Q: What is the target?

A: It is the S1 motif domain of polyribonucleotide nucleotidyltransferase from Magnetococcus marinus, and the binder is a nanobody.

Q: The target sequence is GQVYEGKVVRITDFGAFVNILPNKDGLVHISQLANRRVQNVTDVVKEGDVVTVKVLDVDRQGRVKLTMK

The starting nanobody is QVQLQESGGGLVQAGGSLRLSCAASGGTSGIDPMAWFRQAPGKAREFAAGIDWRSGSTDYEDSVKGRFTISRDNAKNTMYLQMNSLKPEDTAVYYCAALVYSGSGSSSASDYTTYWGKGTQVTVSS

The predicted pose of the binder on its target:
Amino acid sequence: GQVYEGKVVRITDFGAFVNILPNKDGLVHISQLANRRVQNVTDVVKEGDVVTVKVLDVDRQGRVKLTMK
Amino acid sequence: QVQLQESGGGLVQAGGSLRLSCAASGGTSGIDPMAWFRQAPGKAREFAAGIDWRSGSTDYEDSVKGRFTISRDNAKNTMYLQMNSLKPEDTAVYYCAALVYSGSGSSSASDYTTYWGKGTQVTVSS
Repeated sequence: GQVYEGKVVRITDFGAFVNILPNKDGLVHISQLANRRVQNVTDVVKEGDVVTVKVLDVDRQGRVKLTMK
Repeated sequence: QVQLQESGGGLVQAGGSLRLSCAASGGTSGIDPMAWFRQAPGKAREFAAGIDWRSGSTDYEDSVKGRFTISRDNAKNTMYLQMNSLKPEDTAVYYCAALVYSGSGSSSASDYTTYWGKGTQVTVSS
């Protein structure tokens, strides 16, 4: 549940990758971008945006899942 | 390399049902999540339903919620989309997509790759 301010570094159809610490990017899934339905990731965020995110999960491979909700 | 193969599309009357399958093959160990996207004629490709491969959590576009059910069989590396109560508005090419992580310990956006299937046509007649 830790909260970070992170920079959007890459947009995909599945969501946005946000850098939260050196060498640590997490995925904000498209369903986690807003408290409303989001059809396209770019309707909510773009590369370079600074966003507030909360960590949902970190797996054993180091994959970080984030939310903006 | 991950290959995605969709099947199960076709022509169906309104109110009918279809079940789509997406079989993943190749280097599948890093898949999470998977999703179905759809592209209606003259429109952009849009998210329809998704599944978090690790937790099994699902998410749906509002227009399909309650009618479509996404599921997975991890042993077969196959995702399914059960489509009930089909409407002409559901007519689209349905694409299977997967996000695949190939890193080792450090989480970097550059370690993720999106793979797409070729799509399967679903046509719902009135």

Where is the site?

A: It spans target strands bearing Arg10, Phe17, Asp25, His29, Arg63 and Lys65, and loops bearing Asp13, Phe14, Arg37 and Gln61. Numbering is sequential along each chain, with no antibody scheme. Every structure and binding outcome here is a prediction from a modeled interface, not a measurement.

Q: Taking the starting design as the incumbent, how does A97L change predicted affinity?

A: It falls sharply. The binder's Ala97, in CDR3, rests against target Phe14, and with leucine no reliable bound structure emerges. There may be room for only a small side chain.

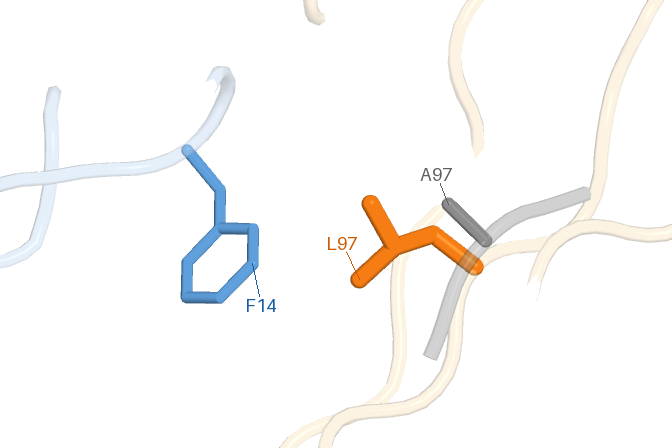
A97L beside target Phe14, with the old side chain gray, the new one orange and target residues blue. The close-ups each come from a single predicted structure, whose polar contacts are dashed; the discussion ignores those that don't recur across predictions.

Q: Would P33T+S107G hurt binding?

A: No real effect is predicted. In CDR1, Thr33 touches target Phe14 as proline does. In CDR3, Gly107 keeps the backbone pairing with target Asp25 but loses serine's hydrogen bonds to the Asp25 and Gly62 backbones, which therefore seem dispensable.

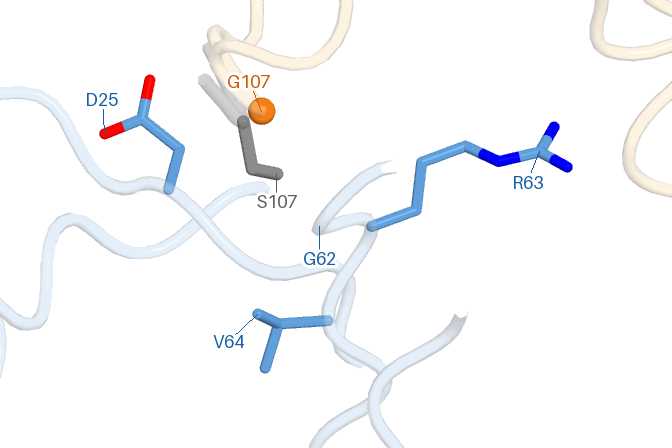
S107G with target Asp25, Gly62 and Arg63.

Q: Does P33Y+G105R+S110D weaken the binder's hold?

A: No, the modeled hold is about the same. Tyr33 keeps touching target Phe14 and adds a hydrogen bond to His29. In CDR3, Asp110 forms a salt bridge with target Arg10, while Arg105 only grazes the surface. The new contacts bring no net gain, so the starting design stays.

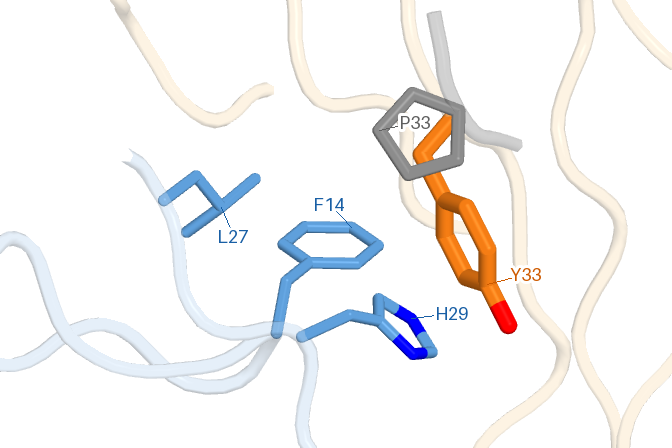
P33Y with target Phe14, Leu27 and His29.

Q: Can I make P33E without losing binding?

A: Yes, predicted binding improves greatly, and this variant becomes the incumbent. Glu33 keeps the contact with target Phe14 and hydrogen-bonds to His29. Elsewhere, binder Asp32 and Arg45 gain salt bridges to target Arg63 and Asp13. Tyrosine also reaches His29, so glutamate's advantage may lie in its shape or its negative charge on this rather basic surface.

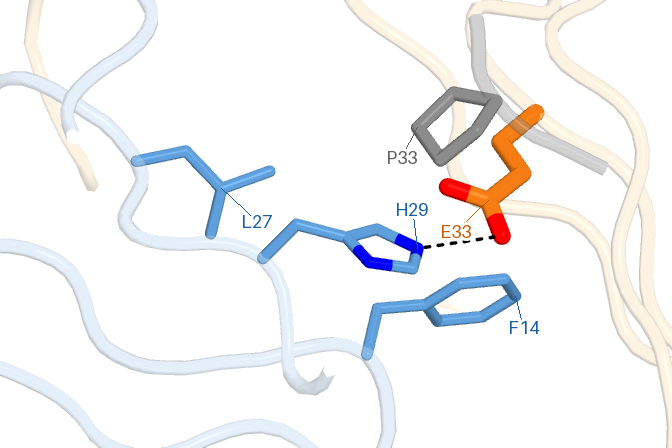
P33E with target Phe14, Leu27 and His29.

Q: How does the A109P variant bind compared with the incumbent?

A: Much more weakly, by prediction. Ala109 in CDR3 makes backbone hydrogen bonds to target Arg10 and Asp25. Proline still nestles against those residues and Phe17, but lacks an amide hydrogen and loses the bond to Asp25, a likely cause of the drop.

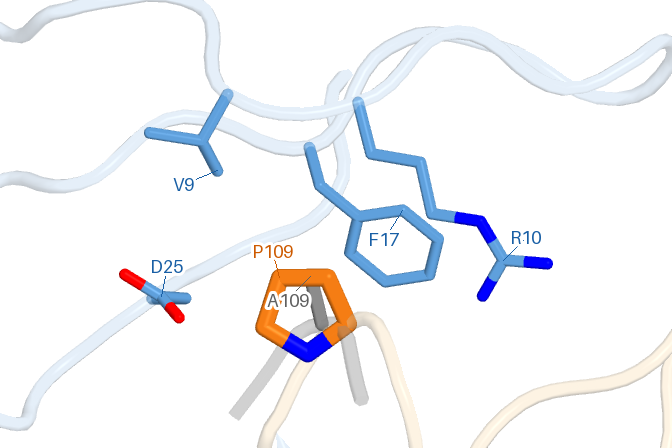
A109P with target Arg10, Phe17 and Asp25.

Q: What is the verdict on S107K: tighter, looser or the same?

A: Much looser, in the model. Serine's hydrogen bonds to target Asp25 disappear, including the backbone pairing, and Lys107 merely leans on Gln61. Placing a positive charge near target Arg63 may also be costly.

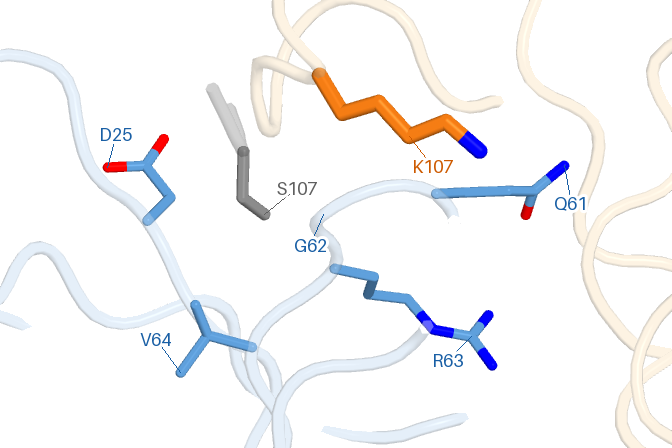
S107K with target Asp25, Gln61 and Arg63.

Q: What does D32Y do to predicted affinity?

A: It holds steady. This CDR1 position trades a salt bridge with target Arg63 for contact with Arg63 and Lys65. An aromatic ring can lie along such long side chains, apparently making an even exchange. The incumbent stays.

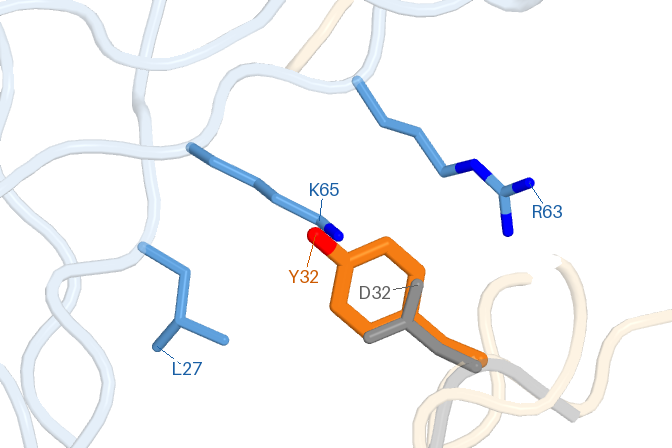
D32Y with target Leu27, Arg63 and Lys65.

Q: Would M34L+T114V hurt binding?

A: No, it should help, and both substitutions are carried forward. In CDR3, Val114 keeps threonine's contact with target Phe14 and adds Thr12. In CDR1, Met34 only brushes Phe14, and Leu34 makes no lasting contact. A more hydrophobic neighbor plausibly suits Phe14, but neither substitution is tested alone.

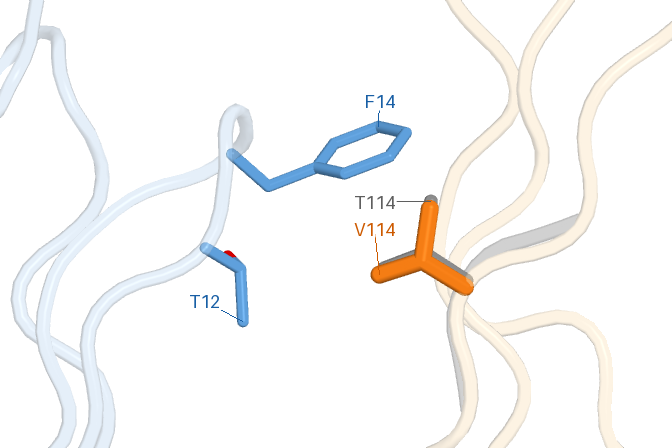
T114V with target Thr12 and Phe14.

Q: Does D32Y+D52Y loosen the hold?

A: No, the computed hold is essentially unaffected. Tyr32 and CDR2's Tyr52 lie against target Arg63 and Lys65, replacing the aspartates' salt bridges. Binder Arg54 loses its bridges to target Asp57 and Asp59, while framework Glu46 gains one to target Arg37. These changes seem to balance, and the pair is not kept.

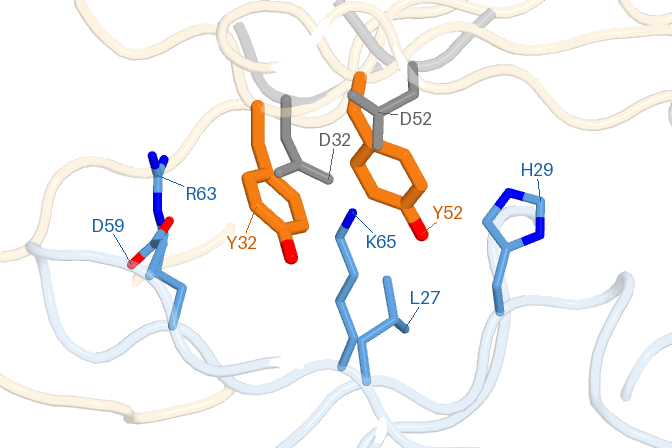
D32Y+D52Y with target His29, Arg63 and Lys65.

Q: Can I expect to keep binding with D32Y+D111G?

A: No, binding likely drops. Tyr32 gives up the salt bridge and touches target Leu27, Arg63 and Lys65. Position 111 has no stable target contact either way, yet its CDR3 neighbors Tyr101, Ser107 and Tyr112 lose contacts with target Gln61, Gly62 and Arg63. Since D32Y alone is neutral in an earlier background, glycine may be loosening the loop.

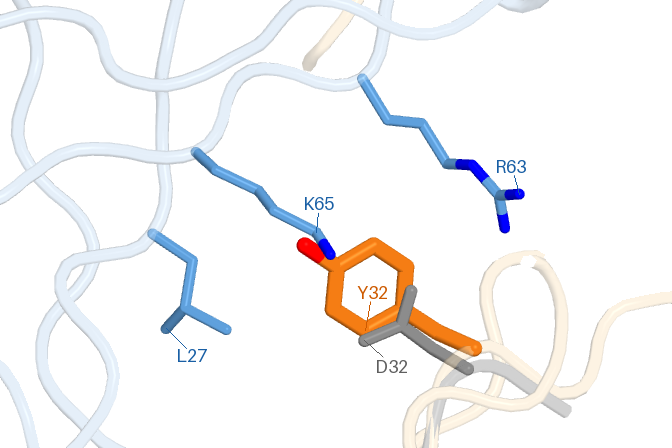
D32Y with target Leu27, Arg63 and Lys65.

Q: How does E33M+D52Y compare with the incumbent?

A: It is predicted to bind far more weakly. Met33 still touches target Phe14 and His29, but lacks glutamate's charge and its hydrogen bond to His29. Tyr52 swaps the salt bridge with target Lys65 for contact with Lys65 and His29. D52Y is tolerated alongside D32Y, so losing Glu33 is the likelier cause.

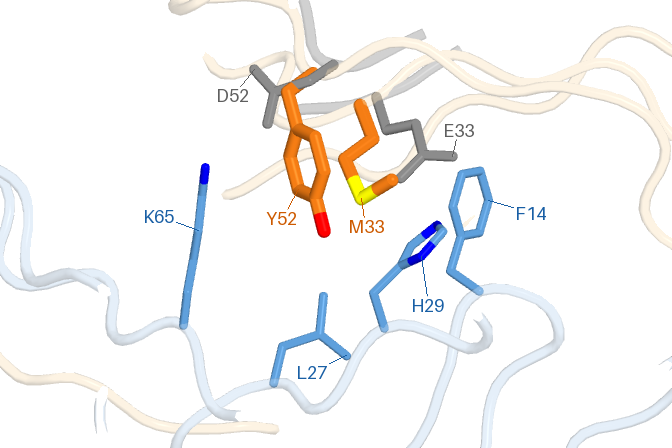
E33M+D52Y with target Phe14, His29 and Lys65.

Q: Is D32Y+D52Y+S107Y tighter, looser or the same?

A: Tighter, by prediction, and it becomes the incumbent. Tyr32 and Tyr52 again replace salt bridges by lying against target Arg63 and Lys65. Tyr107 gives up serine's hydrogen bonds to target Asp25 and Gly62 and settles against Gln61 and Arg63. Because D32Y+D52Y is neutral, S107Y supplies the gain in this background. Lysine also loses the Asp25 bonds, which suggests that a broad, uncharged ring compensates where a positive chain cannot.

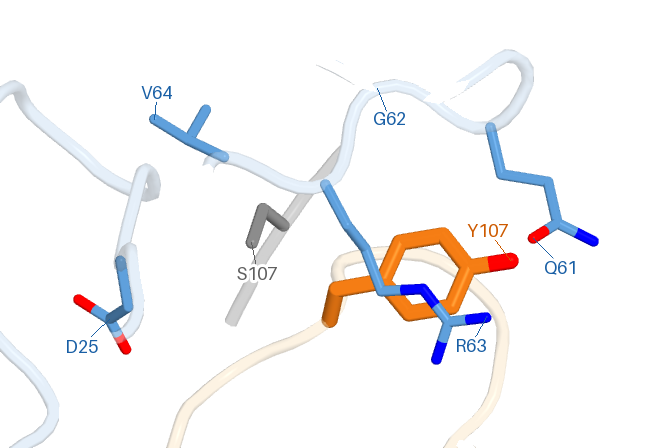
S107Y with target Asp25, Gln61 and Arg63.

Q: How does predicted affinity respond to E33S+R54I+A97F?

A: It falls steeply, with no trustworthy bound arrangement to inspect. The substitutions remove Glu33, which bonds to target His29, and CDR2's Arg54, which touches target Gln61, while enlarging the side chain at 97 beside target Phe14. Crowding would fit the A97L result, but the blame cannot be divided.

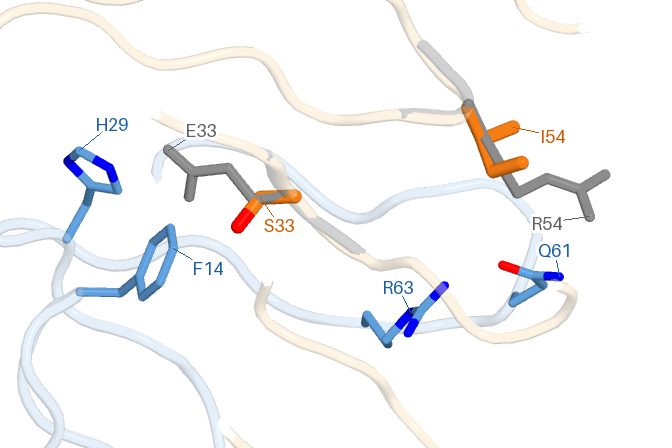
R54I and E33S, laid onto the earlier design's pose, with target Phe14, His29, Gln61 and Arg63.

Q: Would Y52M+S108R+Y112F hurt binding?

A: Yes, it is predicted to hurt badly. Met52 barely reaches target Lys65, which tyrosine lies against. In CDR3, Phe112 keeps its contacts with target Arg10 and Phe17 but lacks the hydroxyl that bonds to Arg63. Arg108 gains a hydrogen bond to target Asn23, where serine only skims Asp25, but this apparently cannot offset the losses.

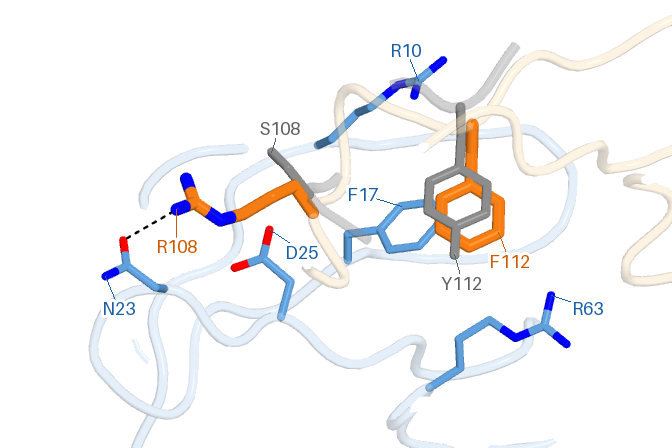
Y112F and S108R with target Arg10, Phe17, Asn23 and Arg63.

Q: Does Y107M+D111E+T113N reduce the hold?

A: Yes, the modeled hold is reduced. Met107 leaves target Gln61, touches Lys24, Gly62 and Arg63, and restores the backbone pairing with Asp25. Glu111 loses aspartate's faint contact with target Arg10, while Asn113, like threonine, just brushes it. Losing the ring at 107 may matter, though the contacts do not clearly explain the drop.

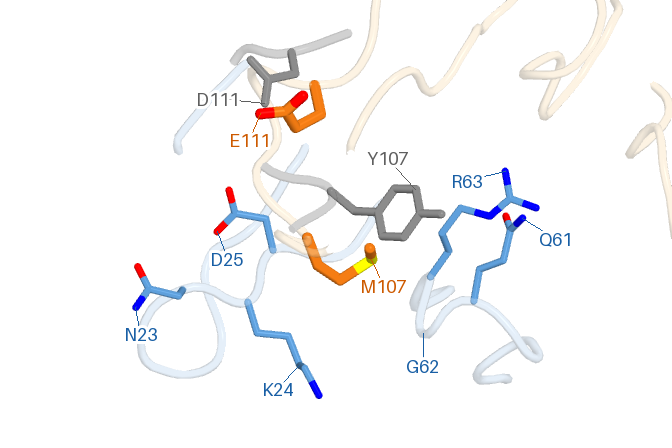
Y107M and D111E with target Lys24, Asp25, Gln61 and Arg63.

Q: Can I make Y101L+Y112F and expect binding to hold?

A: No, predicted binding drops a long way. Leu101 loses tyrosine's slight touch on target Arg63. Phe112 again loses the hydrogen bond to Arg63, and binder Ala109 again loses side-chain contact with target Asp25. Both variants carrying Y112F fare badly, which implicates the hydroxyl without isolating it.

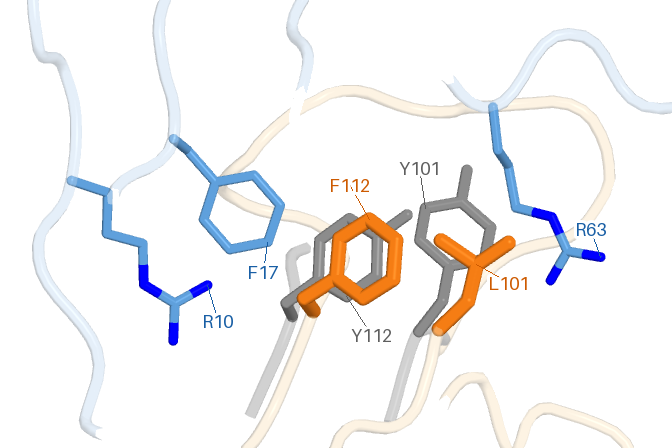
Y112F and Y101L with target Arg10, Phe17 and Arg63.

Q: Which design is best overall?

A: It is the one carrying D32Y+P33E+M34L+D52Y+S107Y+T114V, with a confidently modeled interface and far better predicted binding than the start.

Its sequence is QVQLQESGGGLVQAGGSLRLSCAASGGTSGIYELAWFRQAPGKAREFAAGIYWRSGSTDYEDSVKGRFTISRDNAKNTMYLQMNSLKPEDTAVYYCAALVYSGSGSYSASDYTVYWGKGTQVTVSS

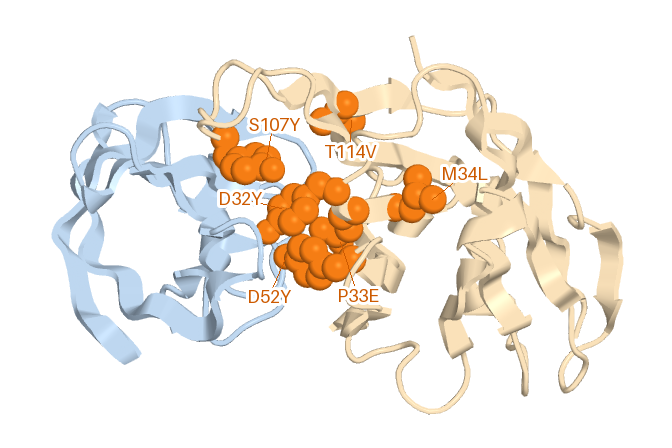
The whole final complex, with the target pale blue, the binder pale orange and side chains that differ from the start as orange spheres.

Q: What does this target want from a binder?

A: The predictions favor a close-fitting cluster around target Phe14, formed by binder Ala35, Phe37, Ala97, Leu99 and Val114, with the side chain at 97 kept small. They favor glutamate at binder position 33, touching target Phe14 and hydrogen-bonding to His29.

Beside target Gln61 and Arg63, they favor tyrosine at 107. They also favor keeping Tyr112, with its ring on target Phe17 and its hydroxyl at Arg63, and Ala109, whose backbone bonds to target Arg10 and Asp25. At binder positions 32 and 52, facing target Arg63 and Lys65, aspartate and tyrosine serve about equally well.

The clearest things to avoid are bulk at 97, lysine at 107 and proline at 109. Replacing Glu33, removing the Tyr112 hydroxyl and putting glycine at 111 also look unfavorable, though that evidence comes from combined substitutions.